# Nanobody side chains against a DUF3870 domain-containing protein

This site on a DUF3870 domain-containing protein poses a mixed chemical problem. Its helices and loops place hydrophobic side chains beside charged groups and polar backbone, so a nanobody has to cover greasy surface while compensating any polar group it takes away from water. All structures and outcomes here are computed, and no shift in binding has been measured.

Target sequence: MIVAEVQPVHWDTAPVAKRDSIIVIGYARVAAGAAAHAVQEHLAISLRIDRETHVVTEVDSTAATGLVRRWLAELLTGVDFSADITPLLAEIETAYLGHGNGAIRQAIGDAWRRYAARAAK

Starting nanobody: QVQLVESGGGMVQPGGSLRLSCAASGFEFEFSSMSWVRRAPGKGPEWVSTIKTFLNEKSYAESVEGRFTISRDNAKNTLYLQMNSLKPEDTALYYCAKFTEGRGEPSLDYWGQGTQVTVSS

Backbone model:
Amino acid sequence: MIVAEVQPVHWDTAPVAKRDSIIVIGYARVAAGAAAHAVQEHLAISLRIDRETHVVTEVDSTAATGLVRRWLAELLTGVDFSADITPLLAEIETAYLGHGNGAIRQAIGDAWRRYAARAAK
Amino acid sequence: QVQLVESGGGMVQPGGSLRLSCAASGFEFEFSSMSWVRRAPGKGPEWVSTIKTFLNEKSYAESVEGRFTISRDNAKNTLYLQMNSLKPEDTALYYCAKFTEGRGEPSLDYWGQGTQVTVSS
């Protein structure tokens, strides 16, 4: 496969950080009265974190609507998990008007705890 | 509403020890970086120590390094400062503080009423 063997740009330009990154998933239970509960019982927020910088580089989630999923990705990408994240949590508390505010903040906190526990090793 | 309440101050002789406590409420303490700041008579505020949320990384002003130990108990939402080998120049009103680690210069967001430490012969 000559074409498959000619890809020096991808390999040469691949970020070293991908080999030094980890996927961390935070979970929270969705409240029984929320619309999202009819679809799924838990909110999951998946984060790719660079282990050298502790910065979130990619975000996905099981939030019920695409707007909220994109909003969470915009908000969390670039966050330094080794820093104080309470400003981020406070921003969510004030900027998200609806059911699930607590679940979002809880899922982020759950991811943070998992990452912190791993990084301490 | 963020609240920080310091306690544990008092009068001690040079060479003595005190342990300060700070009860925190109104924010997600576990995810917050916390600091001690002191104000000696006739002087402006002086940073003493910080404990970061992530990995509990600790830092100290040169004047107290080796004598003071910052610590936290996330289950009790409490910050501590163990002060050993106290000197007369440690006499000050000691504040528990929560700083903003935003994208600009550091600023003191919240602090308590302080607890008085007096070191005298």
């Amino acid at each position: 496969m000559i074409v498959a063997e000619v890809q020096p740009v991808h390999w040469d330009t691949a970020p070293v950080a991908k080999r030094d990154s980890i996927i961390v998933i935070g979970y929270a239970r969705v409240a029984a009265g929320a619309a999202a509960h009819a679809v799924q019982e838990h909110l999951a927020i998946s984060l790719r974190i660079d282990r050298e910088t502790h910065v979130v580089t990619e975000v996905d989630s099981t939030a019920a609507t695409g707007l909220v999923r994109r909003w969470l990705a915009e908000l969390l990408t670039g966050v330094d998990f080794s820093a104080d994240i309470t400003p981020l949590l406070a921003e969510i508390e004030t900027a998200y008007l609806g059911h699930g505010n607590g679940a979002i903040r809880q899922a982020i906190g759950d991811a943070w705890r998992r990452y912190a526990a791993r990084a301490a090793k | 509403q963020v609240q920080l309440v310091e306690s544990g101050g008092g009068m001690v002789q040079p060479g003595g020890s005190l342990r300060l406590s700070c009860a925190a409420s109104g924010f997600e303490f576990e995810f917050s970086s916390m600091s001690w700041v002191r104000r000696a008579p006739g002087k402006g505020p002086e940073w003493v120590s910080t404990i970061k949320t992530f990995l509990n990384e600790k830092s100290y002003a040169e004047s107290v390094e080796g004598r003071f130990t910052i610590s936290r108990d996330n289950a009790k939402n409490t910050l501590y400062l163990q002060m050993n080998s106290l000197k007369p120049e440690d006499t000050a009103l000691y504040y528990c503080a929560k700083f903003t680690e935003g994208r600009g210069e550091p600023s003191l967001d919240y602090w308590g009423q302080g607890t008085q430490v007096t070191v005298s012969s």

Each step changes residues of the binder and is compared with the parent, the best design up to that point.

## Step 1

Problem: What happens on changing Phe54 to Thr in CDR2 and Lys98 to Asn in CDR3?

Solution: Predicted affinity falls sharply, and the parent stays. Phe54 rests against target His54, Ser82, Tyr115, Ala116 and Ala119, while Lys98 forms a salt bridge with target Asp84 and a hydrogen bond with Thr86. The variant cannot be placed reliably, plausibly because it gives up both a ring and a charge.

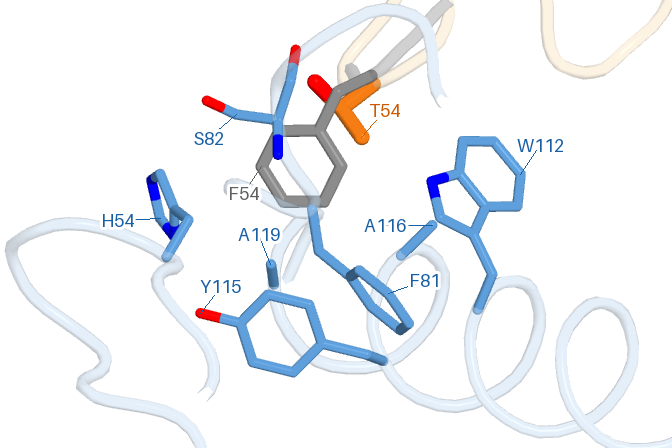
Phe54 to Thr, overlaid on the parent's pose, with the old side chain gray, the new one orange and target residues, including His54, Tyr115 and Ala116, blue. The close-ups each come from a single predicted structure, whose polar contacts are dashed; some don't hold up in repeat predictions, and the text doesn't count them.

## Step 2

Problem: How does CDR2 respond to Thr53 to Ile and Leu55 to Thr?

Solution: The calculation strongly disfavors the pair. In the parent, Thr53 touches target Trp112, and Leu55 covers target Ala119 and Ala120. No dependable pose emerges, so crowding at 53 and lost hydrophobic cover at 55 are only possible explanations.

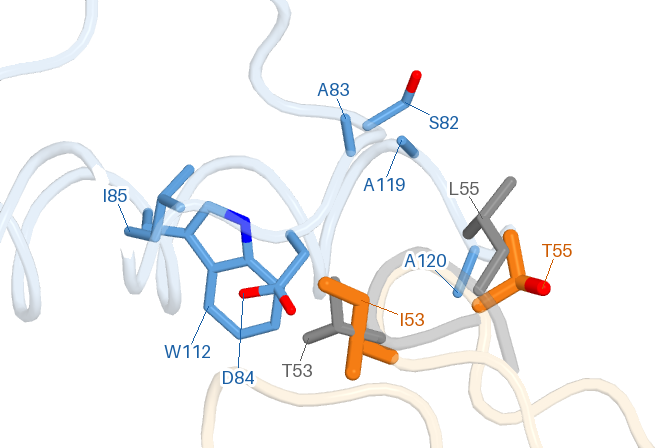
Thr53 to Ile and Leu55 to Thr, with target Trp112, Ala119 and Ala120.

## Step 3

Problem: What follows from Thr53 to Ala, together with Glu101 to Lys in CDR3?

Solution: Predicted affinity rises greatly, and this variant becomes the parent. Ala53 still meets target Trp112. Glu101 lay against target Asp84, whereas Lys101 only grazes target Pro87. Binder Ser33 gains a hydrogen bond to target Asp84, Lys52 gains one to the target Ser82 backbone, and Phe54 reaches Trp112. In exchange, Glu28 loses target Leu89 and Arg105, and Phe31 loses its backbone bond to target Ile85. A smaller residue may let CDR2 settle closer, and removing an acid may ease repulsion, but the effects cannot be separated.

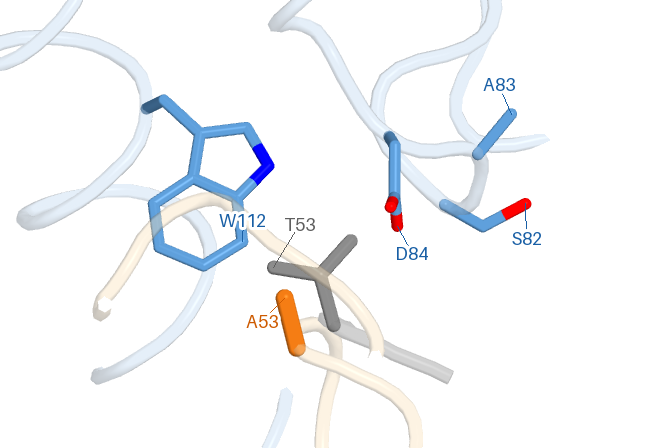
Thr53 to Ala, with target Ser82, Ala83, Asp84 and Trp112.

## Step 4

Problem: What comes of Ser32 to Arg in CDR1 and Phe54 to Ile?

Solution: By the model, this variant is much less likely to bind, and its position is uncertain. Ser32 only brushes target Asp84 and Thr86, while the parent's Phe54 contacts now include target Phe81 and Trp112. Isoleucine may fill that pocket poorly, or arginine may lack room.

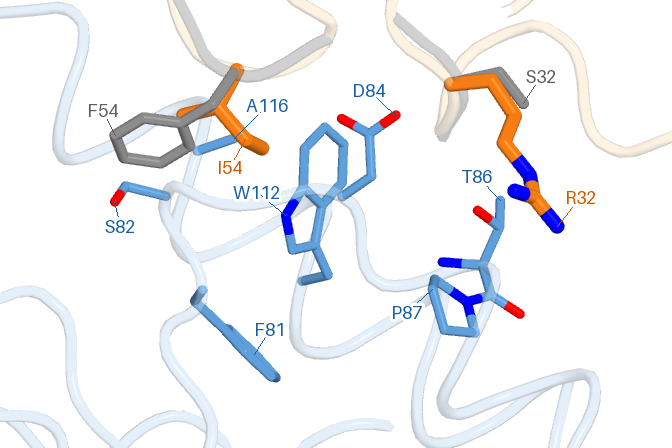
Phe54 to Ile and Ser32 to Arg, overlaid on the parent's pose, with target Phe81, Asp84, Thr86 and Trp112.

## Step 5

Problem: How do Phe31 to Ser in CDR1 and Ala53 to Leu fare?

Solution: They are predicted to destabilize the complex severely, leaving no trustworthy pose. Phe31 lies on a largely nonpolar patch formed by target Ile85, Leu89, Gly109 and Trp112. Serine probably cannot cover it, and leucine may be too large for alanine's place beside Trp112.

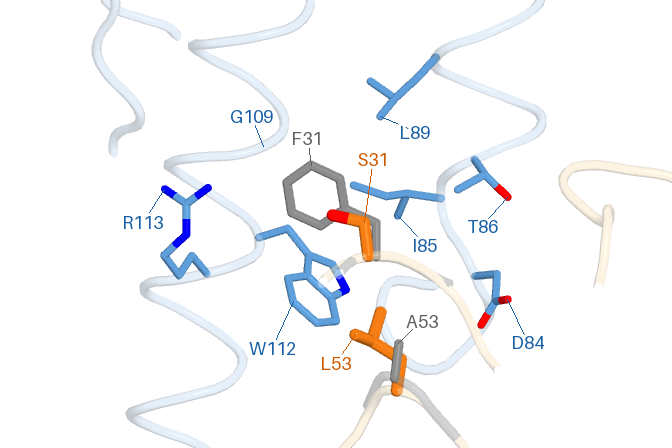
Phe31 to Ser and Ala53 to Leu, overlaid on the parent's pose, with target Ile85, Leu89 and Trp112.

## Step 6

Problem: What is the effect of Lys52 to Asn in CDR2 and Lys101 to Arg?

Solution: The pair is expected to hurt. Lys52's bond to the target Ser82 backbone disappears, and neither new residue holds a steady contact. Ser33 also loses a bond to target Asp84. Ser32 and Lys98 gain links to that aspartate and Phe31 reaches target Arg113, apparently without making up the difference.

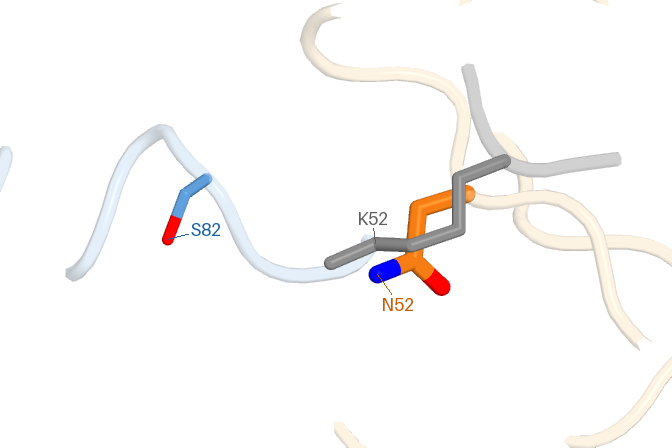
Lys52 to Asn, with target Ser82.

## Step 7

Problem: What about Glu30 to Ser in CDR1 with Phe54 to Leu?

Solution: Modelled affinity drops steeply, and the variant has no reliable placement. Serine cannot reproduce Glu30's salt bridge with target Arg113. Leucine stays hydrophobic but lacks the flat ring that lies among the target's aromatic residues. Either loss could be responsible.

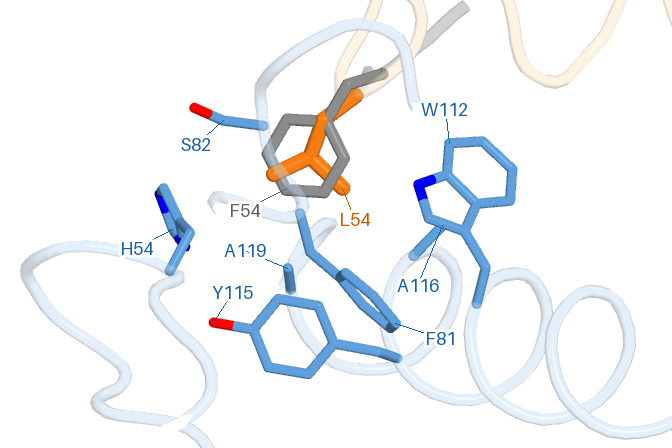
Phe54 to Leu, with target His54, Phe81, Trp112 and Tyr115.

## Step 8

Problem: Where do Lys52 to Ser and Leu55 to Met lead?

Solution: The combination is heavily disfavored by the calculation. Met55 keeps leucine's contacts with target Ala119 and Ala120, but Ser52 loses the bond to target Ser82. Ser33 loses both bonds to target Asp84, although Lys98 gains a salt bridge there. The thinner hydrogen bonding may matter, but methionine could contribute too.

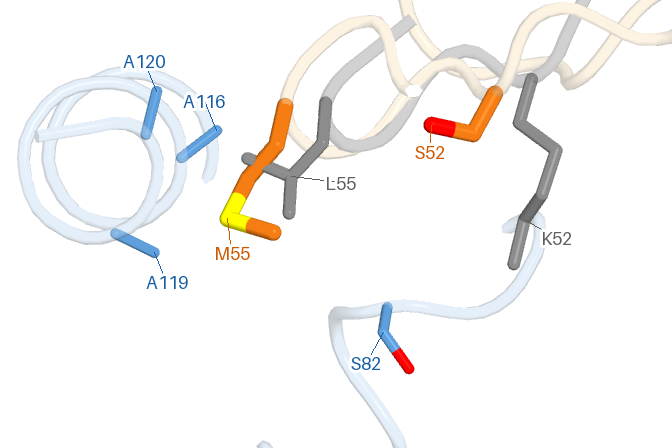
Leu55 to Met and Lys52 to Ser, with target Ser82, Ala119 and Ala120.

## Step 9

Problem: How does Lys52 to Asn behave alongside Phe99 to Thr in CDR3?

Solution: Predicted affinity falls. Asn52 merely skims target Ser82, where lysine made a hydrogen bond, and Ser33 loses a bond to target Asp84. Position 99 hardly meets that aspartate with either side chain, so the visible losses lie elsewhere.

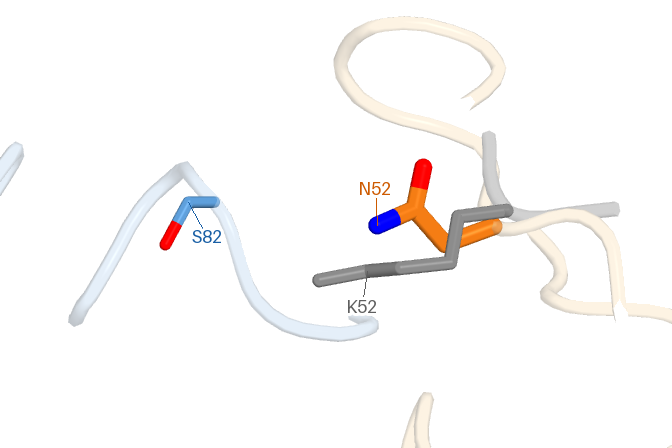
Lys52 to Asn, shown with target Ser82.

## Step 10

Problem: And Lys52 to Asn with Lys101 to Asn?

Solution: The model rates this variant less likely to bind. Asn52 has no lasting contact, and position 101 trades a faint touch on target Pro87 for one on Asp84. All three Asn52 variants trail this parent, suggesting that lysine's reach to target Ser82 is useful here, though none tests it alone.

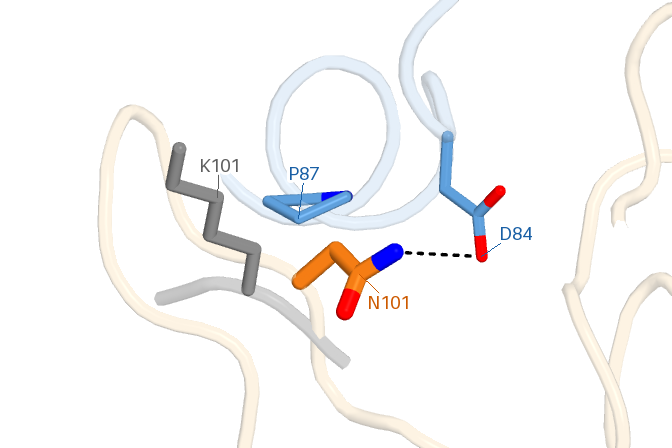
Lys101 to Asn, with target Asp84 and Pro87.

## Step 11

Problem: What results from Phe31 to Tyr and Ala53 to Ile?

Solution: These changes are expected to hurt badly, and no convincing pose is found. Both parent residues touch target Trp112. Tyrosine would bring a hydroxyl to a mostly nonpolar patch, and isoleucine would add bulk, echoing the possible crowding in steps 2 and 5.

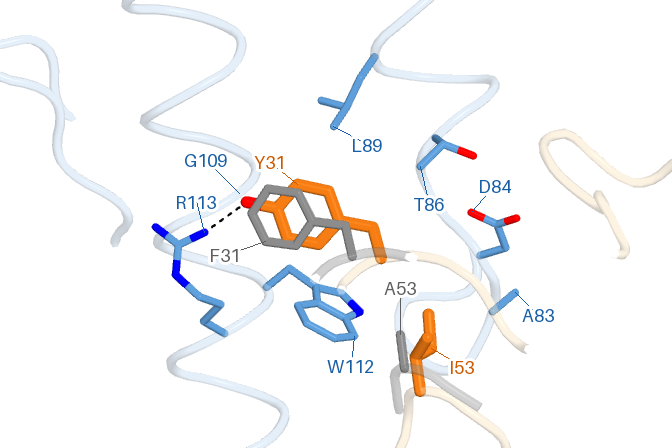
Phe31 to Tyr and Ala53 to Ile, with target Leu89, Gly109 and Trp112.

## Step 12

Problem: What do Ser33 to His in CDR1 and Phe99 to Gly do?

Solution: They are predicted to stabilize the complex, and both pass into the new parent. His33 keeps the backbone hydrogen bond to target Asp84, bonds to that residue's backbone and lies against Ala83 and Asp84. Gly99, like phenylalanine, scarcely touches the target. Glu28 regains target Leu89 and Arg105, and Ser32 bonds to Asp84, while Lys52 loses its bond to target Ser82 and Phe54 leaves target Phe81. Fuller coverage of the target loop may help, as may a more flexible CDR3.

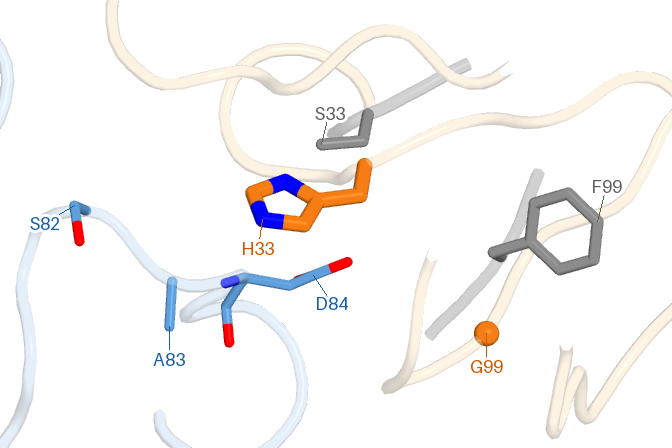
Ser33 to His and Phe99 to Gly, with target Ser82, Ala83 and Asp84.

## Step 13

Problem: How does the design take Glu30 to Gly and Ala53 to Asp?

Solution: Computed affinity falls a long way, with no dependable pose. Glycine removes the side chain that pairs with target Arg113. Aspartate would put a charge where alanine meets target Trp112, probably at a cost in lost hydration.

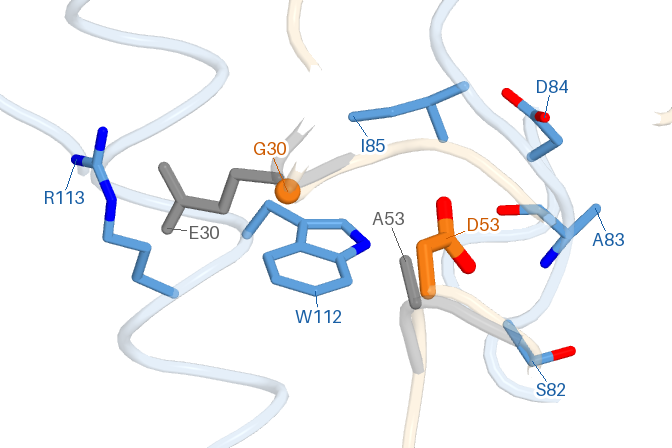
Ala53 to Asp and Glu30 to Gly, overlaid on the parent's pose, with target Asp84, Trp112 and Arg113.

## Step 14

Problem: What happens with Phe54 to Val and Gly99 to Lys?

Solution: Binding becomes far less likely by the model, which cannot settle on a placement. Valine seems too short to span the pocket lined by target His54, Trp112 and Tyr115. Gly99 has little contact to lose, though lysine could disturb its loop. Every Phe54 replacement so far fares poorly, always beside a second change.

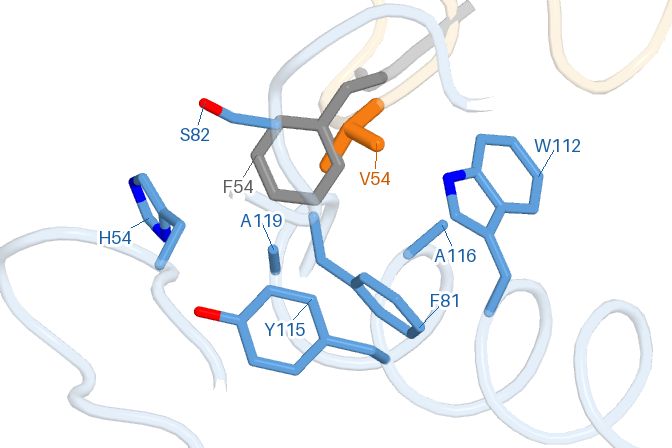
Phe54 to Val, with target His54, Trp112 and Tyr115.

## Step 15

Problem: How do Leu55 to Val and Lys98 to His compare with the parent?

Solution: The calculation disfavors them by a wide margin. Val55 still meets target Ala119 and Ala120, but His98 loses lysine's hydrogen bond to target Thr86 and only grazes it and Asp84. Shorter and mostly neutral, histidine may suit this polar spot less well, although valine's smaller size could also count.

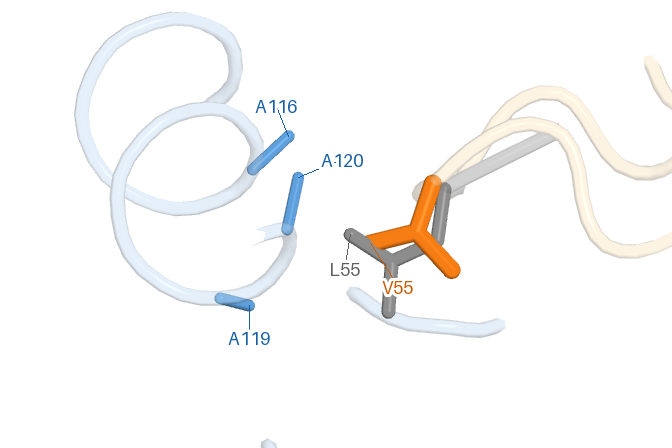
Leu55 to Val, with target Ala116, Ala119 and Ala120.

## Step 16

Problem: What follows from Glu30 to Asp and His33 to Gly?

Solution: A large destabilization is predicted. Asp30 keeps the salt bridge with target Arg113 but no longer packs against it, and Gly33 retains only its backbone bond to target Asp84. Glu28 also loses its salt bridge with target Arg105. Preserving polar links at 30 and 33 thus seems insufficient when the surrounding contacts shrink.

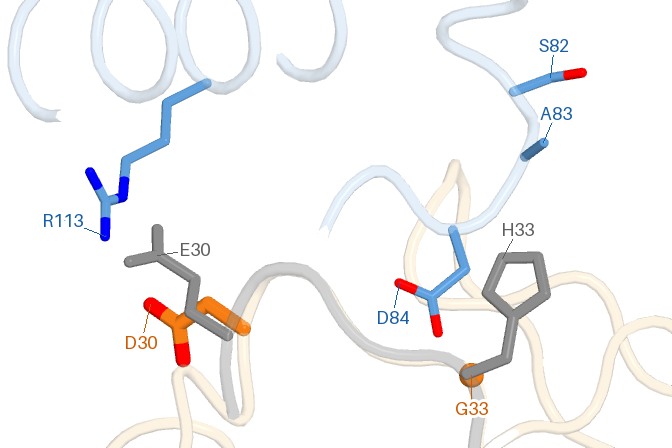
His33 to Gly and Glu30 to Asp, with target Ala83, Asp84 and Arg113.

## Step 17

Problem: What comes of His33 to Thr, with Gly102 to Phe in CDR3?

Solution: Predicted affinity rises, and both changes are kept. Where Gly102 had no steady contact, Phe102 nestles against target Leu75, Val79, Pro87, Leu88 and Glu91. Thr33 retains packing and the backbone bond with target Asp84. Binder Arg103 gains bonds to the backbone of target Glu74 and Leu75, and Lys98 gains a salt bridge with Asp84. Glu30's packing on target Arg113 and Ser32's bond to Asp84 are lost. Burying another hydrophobic patch is a plausible cause, though threonine's share is unknown.

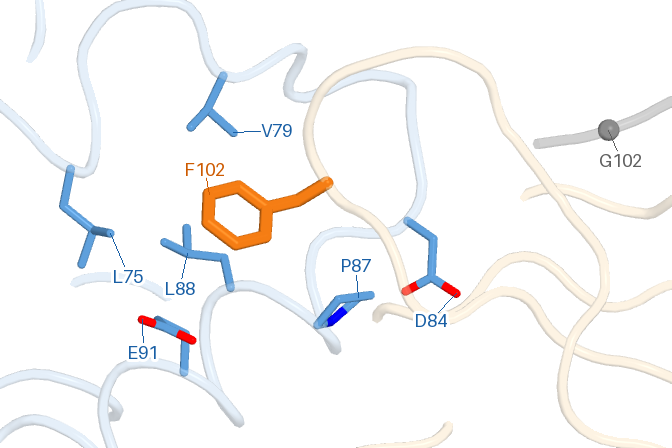
Gly102 to Phe, with the old binder overlaid on the new pose, beside target Leu75, Val79, Pro87 and Leu88.

## What this target wants

The design from step 17 is the best overall, with predicted binding far better than the start's. It carries Ser33 to Thr, Thr53 to Ala, Phe99 to Gly, Glu101 to Lys and Gly102 to Phe, and its interface is modelled with confidence.

Final nanobody: QVQLVESGGGMVQPGGSLRLSCAASGFEFEFSTMSWVRRAPGKGPEWVSTIKAFLNEKSYAESVEGRFTISRDNAKNTLYLQMNSLKPEDTALYYCAKGTKFRGEPSLDYWGQGTQVTVSS

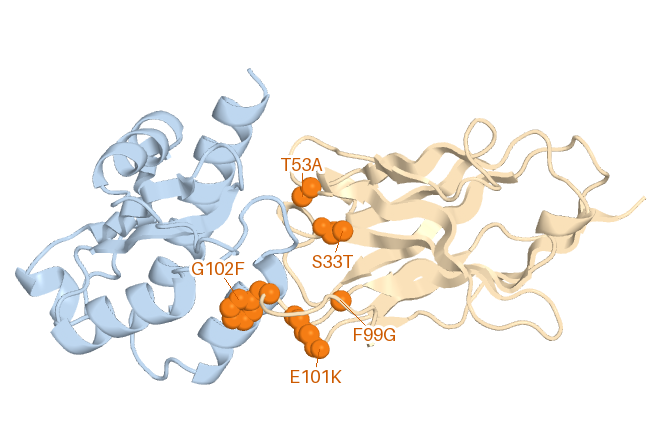
The final complex, with the target pale blue, the binder pale orange and side chains that differ from the start as orange spheres.

The predictions favor a phenylalanine in each CDR: Phe31 on target Ile85, Leu89 and Trp112, Phe54 among target His54, Trp112 and Tyr115, and Phe102 on target Leu75, Val79 and Leu88. Beside them, they favor a small, nonpolar Ala53 against target Trp112 and Leu55 over target Ala119 and Ala120.

Around these rings, the favored design matches charges and hydrogen bonds. Glu28 and Glu30 pair with target Arg105 and Arg113, Lys98 and Thr33 hold target Asp84, and Arg103 bonds to target backbone.

The calculations disfavor variants that replace the rings at 31 or 54, put bulk or charge at 53, shorten Lys52 or Lys98, or trim the side chains at 30 and 33. An acid at 101, near target Asp84, may also be worth avoiding. Because the changes come in pairs, each preference for a single position remains an inference.